Designing a minibinder against an Rrf2 family transcriptional regulator

The target is an Rrf2 family transcriptional regulator from Planctomycetota.

Target sequence: MISPHASARCLLPIARTNCSYADRPGQCDEKKEVIVKINQDFTMSVETVLFLKKRKNSDYLQASEIAKALNFSVGYLQKVIQMLSRQGIVECKRGRIGGVRVRAKVITLLDLWRATCGGLDYTDPVLDIMKRPLKAFADSMSKVVLYNRK

Starting binder: GEAEKMMEEALNQLPPELREKVKKQMEENKKKEADDPVKKAQDALAEAIEEAAKRGLLGKLRPNLRMLIFLTYAFILKDKEDQVEILRWASQQ

This is the structural model for those sequences.
């Protein structure tokens, strides 16, 4: 579930179903609250970027090779790679000489959070207390640079 | 205050090795400038915890506030492998 707003909180509309994350008006009777959860999509994205950073070349690397090195499920990793590709963080090429490689010149923790959790946008007006800490957290993550191609 | 109690509780929930590394780094970080982004995030989080307690909302907001505390603990560590380890641990909570 992903919000398009600049970082306050994450909640998430996604192109598929609009199941739970389309912009919803006001205070919901379904008792939605800000769910700040560090999910596996995010942590896998961080480990993947750090792994790609350690490589000395920019050749494509198959997702299966990355999954083997980091002990991930290949299928789950491919889902995360697709999230990163949609945000321009990595690029994918099919075929035996293909795989994934970093596309973005600079990658921060906030970039990965937005790609995997929809950012830190907060849309629940009842929980206004969370606005400031979420903004400060987003600002902090924007300063953690994981990858910088010189 | 409530923020200090909640942060101590969260610290004690970390795996022991990570807990000790966070404690050590927190002592070193007491000398850091107010402009440090992680320091600013911790201060804003502490203020949010105290305000939630004042408004009687701490029970409702505790799970979210606790996860932000874990994230700040990950960010104060300098070793990238330790940061990843806290993030991975927190993702399973």
């Amino acid at each position: 579930m992903i919000s398009p707003h600049a970082s306050a909180r994450c909640l998430l509309p996604i192109a598929r179903t609009n199941c739970s994350y389309a912009d919803r008006p006001g205070q919901c009777d379904e008792k939605k609250e800000v769910i700040v959860k560090i999910n596996q999509d995010f942590t896998m994205s961080v480990e993947t970027v750090l792994f790609l950073k350690k490589r000395k070349n920019s050749d494509y690397l198959q997702a299966s090779e990355i999954a083997k090195a980091l002990n991930f499920s290949v299928g789950y990793l491919q889902k995360v790679i697709q999230m990163l590709s949609r945000q321009g963080i990595v690029e994918c090429k099919r075929g035996r000489i293909g795989g994934v490689r970093v596309r973005a010149k600079v990658i921060t923790l906030l970039d990965l959070w937005r790609a995997t959790c929809g950012g830190l946008d907060y849309t629940d007006p009842v929980l206004d207390i969370m606005k400031r800490p979420l903004k400060a957290f987003a600002d902090s993550m924007s300063k953690v640079v994981l990858y910088n191609r010189k | 205050g409530e923020a200090e109690k909640m942060m101590e509780e969260a610290l004690n929930q970390l795996p022991p090795e990570l807990r000790e590394k966070v404690k050590k780094q927190m002592e070193e970080n007491k000398k850091k400038e107010a402009d440090d982004p992680v320091k600013k995030a911790q201060d804003a989080l502490a203020e949010a915890i105290e305000e939630a307690a004042k408004r009687g909302l701490l029970g409702k907001l505790r799970p979210n506030l606790r996860m932000l505390i874990f994230l700040t603990y990950a960010f104060i560590l300098k070793d990238k492998e330790d940061q990843v380890e806290i993030l991975r641990w927190a993702s399973q909570q």

Every structure and binding outcome described here is predicted by computer rather than measured.

1. What happens on changing binder methionine 67 to glutamine, where the methionine rests against target Val36? Result: The mutant is a better predicted binder and becomes the working design. Gln67 keeps that contact, reaches target Lys37 and hydrogen-bonds to the backbone of target Ile38. Its amide probably helps by pairing with an exposed backbone, which methionine does poorly.

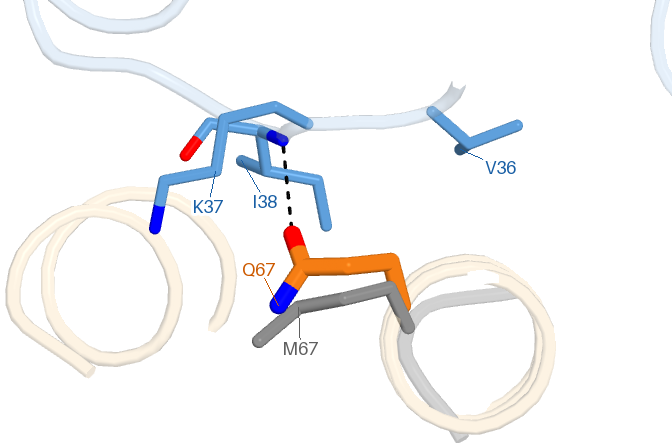
Methionine 67 to glutamine beside target Val36, Lys37 and Ile38, with the old side chain gray, the new one orange and target residues blue. These views use one predicted model apiece and draw its polar contacts as dashes; some don't hold up in repeat predictions, and the text doesn't count them.

2. What about glutamate 47 to lysine with asparagine 64 to glutamate? Binder Glu47 forms a salt bridge with target Arg132, and Asn64 hydrogen-bonds to the target backbone at Glu33, Ile35 and Val36. Result: Predicted affinity holds steady, and the working design stays. Lys47 puts like charges together, while Glu64 retains the Ile35 backbone bond. The salt bridge seems dispensable, unless the edits offset each other.

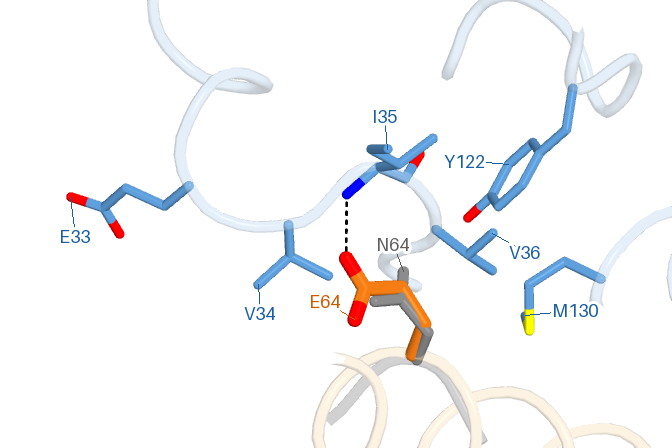
Asparagine 64 to glutamate, with target Glu33 to Val36, Tyr122 and Met130.

3. Binder Phe70 only grazes target Ile38, so what does phenylalanine 70 to isoleucine do? Result: The predicted effect is neutral, and the edit is not kept. Ile70 packs against target Ile38, but binder Ser91 loses its hold there, perhaps making an even trade.

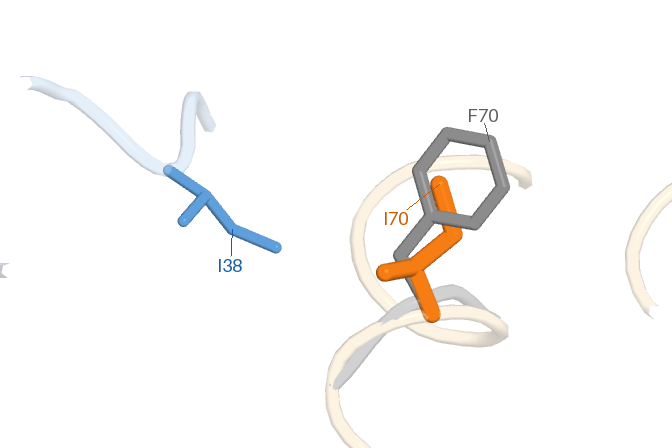
Phenylalanine 70 to isoleucine, with target Ile38.

4. How does alanine 48 to histidine fare alongside phenylalanine 70 to lysine? Binder Ala48 lies against target Pro133, and Phe70 brushes target Ile38. Result: Predicted affinity falls sharply, and the mutant is dropped. His48 hydrogen-bonds to target Arg132, Lys70 finds no stable partner, and binder Ala41 and Ala44 lose packing. The histidine ring may push its helix away, though the lysine could also be responsible.

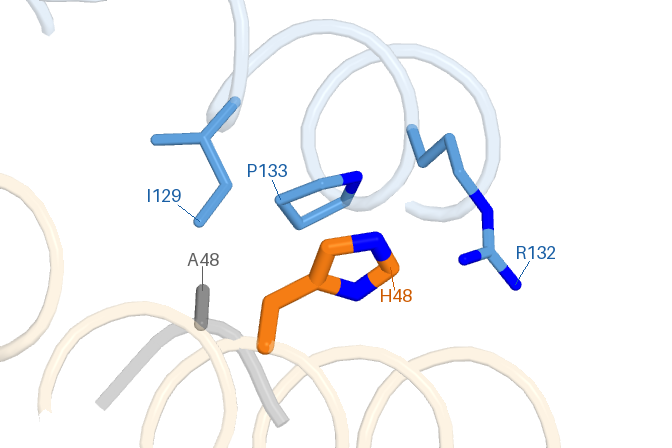
Alanine 48 to histidine, with target Ile129, Arg132 and Pro133.

5. What follows from alanine 90 to leucine with serine 91 to alanine? Both old residues touch target Ile38, and the serine also meets target Asn39 and Gln40. Result: This mutant underperforms in silico and is set aside. Both positions still touch Ile38, but the Gln40 contact goes, as does binder Gln67's backbone bond. Either edit might disturb the fit along this target loop.

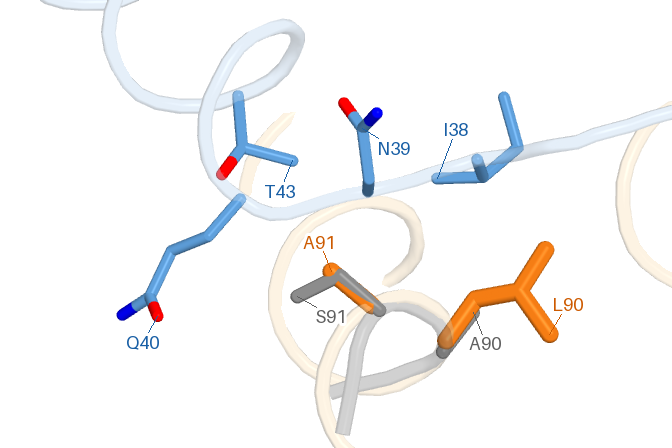
Serine 91 to alanine and alanine 90 to leucine, with target Ile38, Asn39, Gln40 and Thr43.

6. Binder Leu87 nestles against target Ile38 and Phe42; what comes of leucine 87 to valine? Result: The mutant is a far poorer predicted binder and is discarded. Val87 touches target Phe42 and Thr43 but misses Ile38. Although still hydrophobic, valine is probably too short to fill this site.

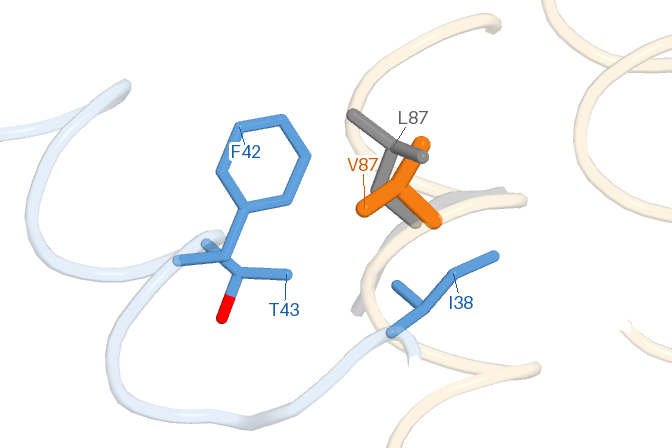
Leucine 87 to valine, with target Ile38, Phe42 and Thr43.

7. What does alanine 90 to leucine do alone, where the binder's methyl group meets target Ile38? Result: The predicted effect is negative, so alanine stays. Leu90 keeps the contact, yet binder Ala41 and Leu45 again leave target Phe137, as in mutant 5. The added bulk may shift the whole binder, and new contacts elsewhere do not compensate.

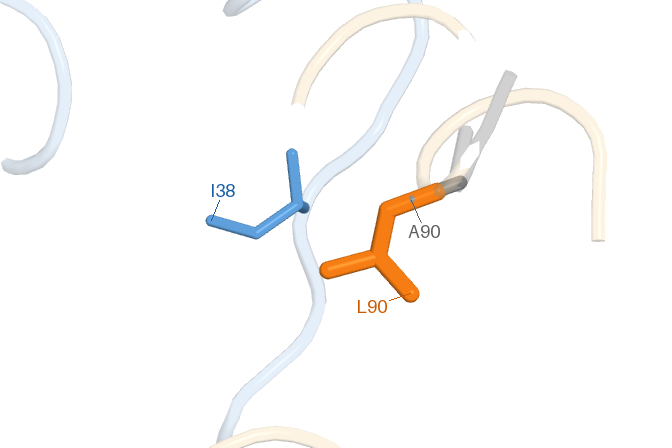
Alanine 90 to leucine, with target Ile38.

8. And leucine 87 to arginine, at the binder position touching target Ile38 and Phe42? Result: The mutant is inferior by the score for predicted binding, and leucine stays. Like valine, Arg87 contacts target Phe42 and Thr43 while losing Ile38. Length alone appears insufficient: the site seems to need leucine's nonpolar shape.

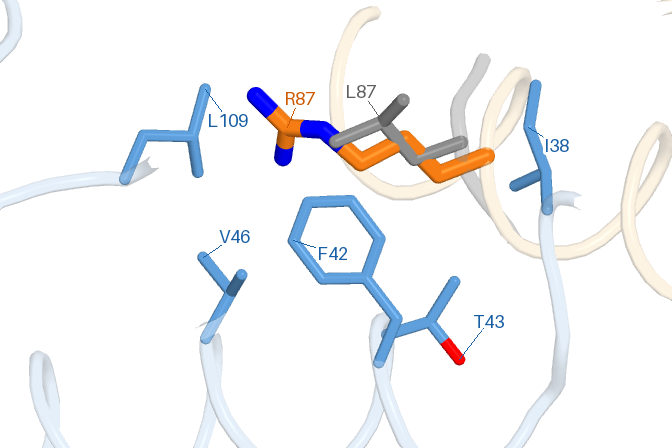
Leucine 87 to arginine, with target Ile38, Phe42, Thr43, Val46 and Leu109.

9. What happens with leucine 45 to isoleucine and leucine 68 to valine? Both binder leucines press on target Phe137, and Leu68 also meets target Val36 and Leu134. Result: Predicted affinity falls, and neither edit is kept. Both new residues make only glancing contacts, and neither reaches Phe137. Lost hydrophobic packing is the likely cause, though the two edits cannot be separated.

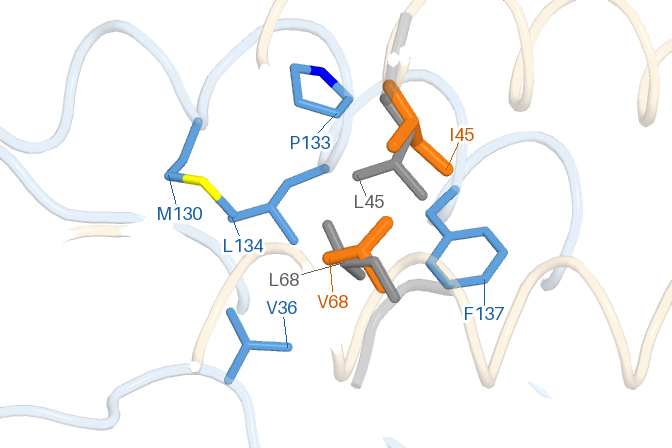
Leucine 68 to valine and leucine 45 to isoleucine, with target Val36, Met130, Pro133, Leu134 and Phe137.

10. How about leucine 71 to tyrosine with glutamine 93 to phenylalanine? Binder Leu71 sits among target Ile38, Trp113 and Phe137, while Gln93 has no lasting contact. Result: The pair makes a poorer predicted binder and is left behind. Tyr71 adds target Val36 and Phe42 and hydrogen-bonds to Trp113; Phe93 stays unengaged. Binder Leu45 and Gln67 both lose packing, so the tyrosine may crowd the interface despite its extra contacts.

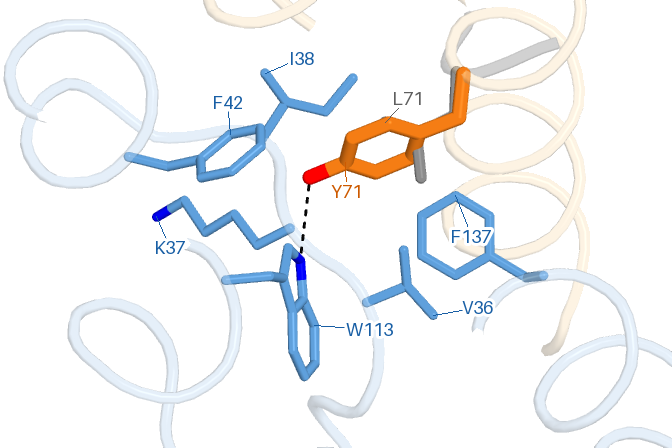
Leucine 71 to tyrosine, with target Val36, Lys37, Ile38, Phe42, Trp113 and Phe137.

11. Binder Arg55 leans on target Ile129, so what does arginine 55 to histidine change? Result: Predicted affinity is essentially unchanged, and arginine stays. His55 scarcely reaches Ile129, suggesting that this contact contributes little.

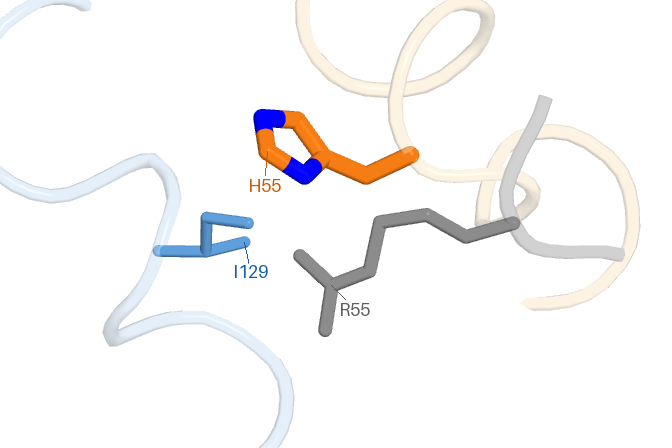
Arginine 55 to histidine, with target Ile129.

12. What about glutamine 42 to arginine with asparagine 64 to aspartate? Binder Gln42 has no stable partner, while Asn64 bonds to the backbone of the target loop from Glu33 to Val36. Result: The mutant outperforms in silico and becomes the working design. Asp64 keeps the backbone bonds to Ile35 and Val36 and adds a hydrogen bond to target Tyr122. That may explain the gain, although Arg42, still without a partner, could contribute indirectly.

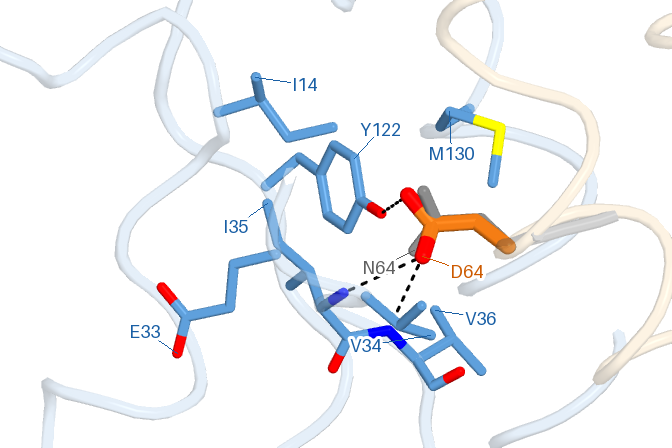
Asparagine 64 to aspartate, with target Ile14, Glu33 to Val36, Tyr122 and Met130.

13. What comes of threonine 72 to asparagine with phenylalanine 75 to isoleucine? Binder Thr72 touches target Phe137, and Phe75 spans target Leu109, Phe137, Ser140 and Met141. Result: Predicted affinity rises, and this becomes the working design. Asn72 stays on Phe137, while Ile75 retains only Leu109. Binder Pro37 gains target Lys143, but Asp64 loses its bond to target Tyr122. These contacts do not readily explain the improvement.

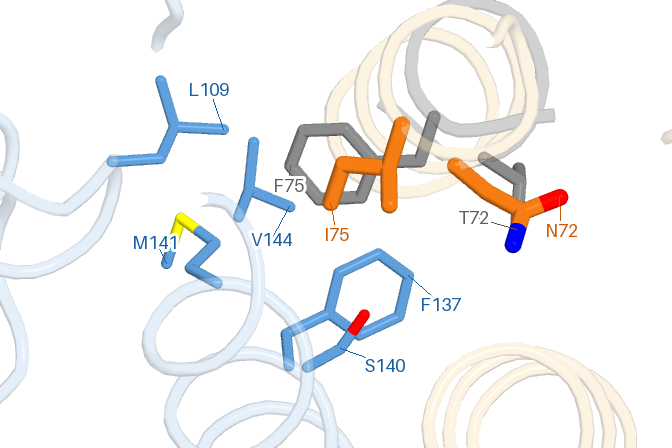
Phenylalanine 75 to isoleucine and threonine 72 to asparagine, with target Leu109, Phe137, Ser140, Met141 and Val144.

14. How do valine 38 to glutamine and leucine 65 to isoleucine fare together? Binder Val38 skims target Ser140, and Leu65 rests on target Met130. Result: The mutant is level by the score for predicted binding and is not adopted. Gln38 hydrogen-bonds to Ser140, and Ile65 holds Met130. The new bond may do little more than replace one to water.

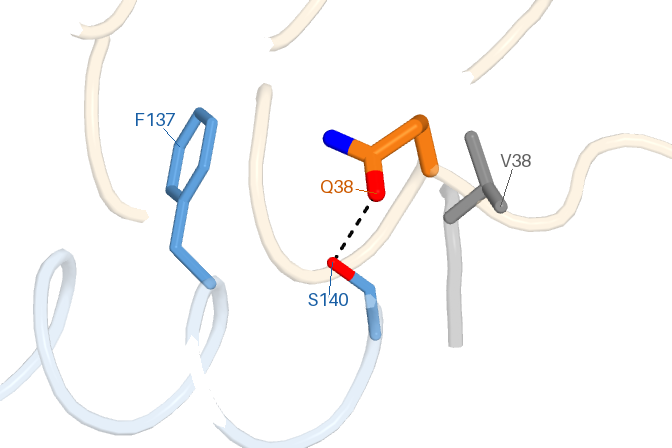
Valine 38 to glutamine, with target Phe137 and Ser140.

15. What if leucine 65 to isoleucine accompanies phenylalanine 70 to isoleucine? The binder's leucine contacts target Met130, and its phenylalanine lightly touches target Ile38. Result: The predicted effect is again neutral, leaving the working design in place. Ile65 packs on Met130 and Ile70 on Ile38. Together with mutants 3 and 14, this suggests that both positions tolerate a hydrophobic swap.

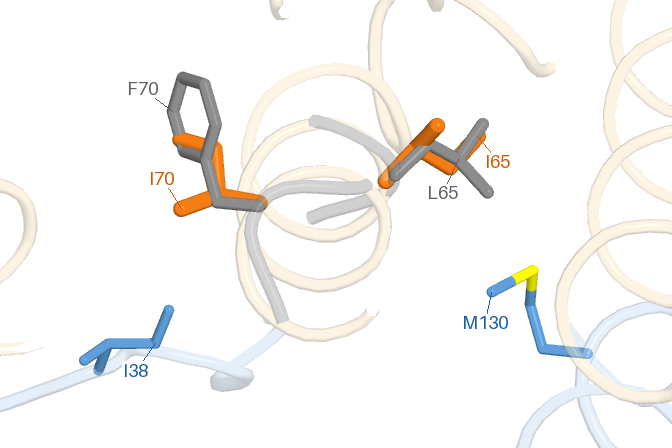
Leucine 65 to isoleucine and phenylalanine 70 to isoleucine, with target Ile38 and Met130.

16. Binder Asp64 lies along target Ile35 and Val36 and bonds to the latter's backbone; what does aspartate 64 to tyrosine do? Result: The mutant performs comparably in silico, and aspartate stays. Tyr64 gives up the hydrogen bond and packs against target Val36, Leu127 and Met130. Nonpolar contact apparently makes up for the polar one.

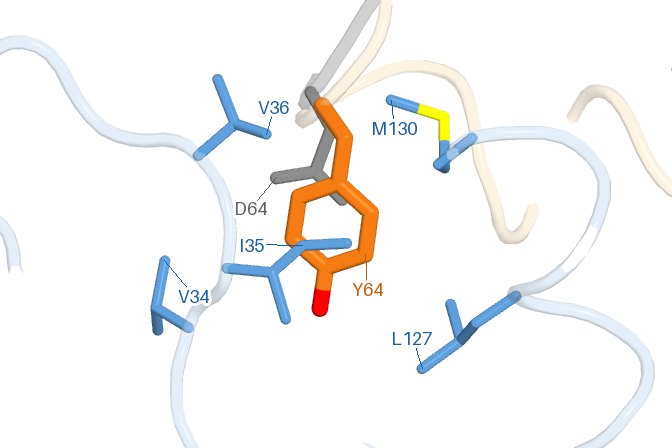
Aspartate 64 to tyrosine, with target Val34, Ile35, Val36, Leu127 and Met130.

17. What follows from glutamate 81 to phenylalanine, where the binder's glutamate forms a salt bridge with target Lys54? Result: Predicted affinity hardly moves, and the edit is not kept. Phe81 makes no lasting target contact, so the bridge probably adds little, as is common for charge pairs exposed to water.

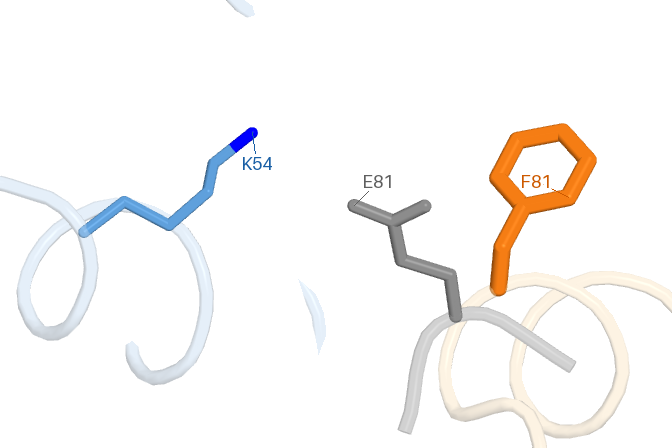
Glutamate 81 to phenylalanine, with target Lys54.

The best design overall is mutant 13, a far better predicted binder than the start. It carries glutamine 42 to arginine, asparagine 64 to aspartate, methionine 67 to glutamine, threonine 72 to asparagine and phenylalanine 75 to isoleucine.

Final binder: GEAEKMMEEALNQLPPELREKVKKQMEENKKKEADDPVKKARDALAEAIEEAAKRGLLGKLRPDLRQLIFLNYAIILKDKEDQVEILRWASQQ

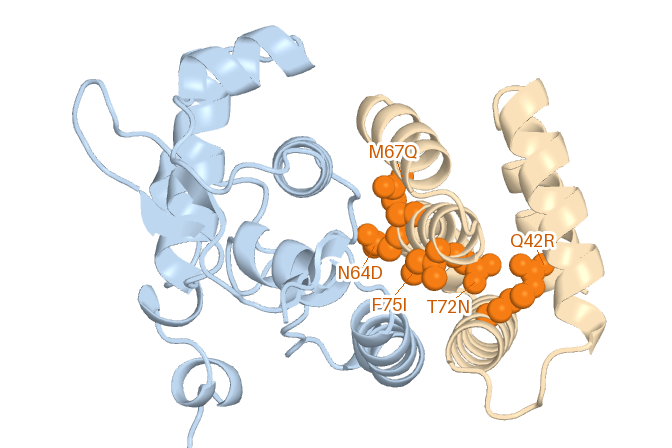
The final complex, with the target pale blue, the binder pale orange and side chains that differ from the start as orange spheres.

What does this target want? The predictions favor a closely fitted hydrophobic core, with binder Leu87 against target Ile38 and Phe42 and, judging from paired edits, binder Leu45, Leu68 and Leu71 around target Phe137. They favor glutamine at binder position 67 to bond with the target's loop backbone, and a small alanine at 90 and possibly 48. Binder Arg42 with Asp64, and Asn72 with Ile75, are favored as pairs, although position 64 also accepts tyrosine. Binder positions 55 and 81 appear forgiving, and 65 and 70 accept isoleucine. The predictions weigh against shortening the core leucines, placing a charge at binder position 87 or adding bulk where the fit is already close, even when that brings a new hydrogen bond.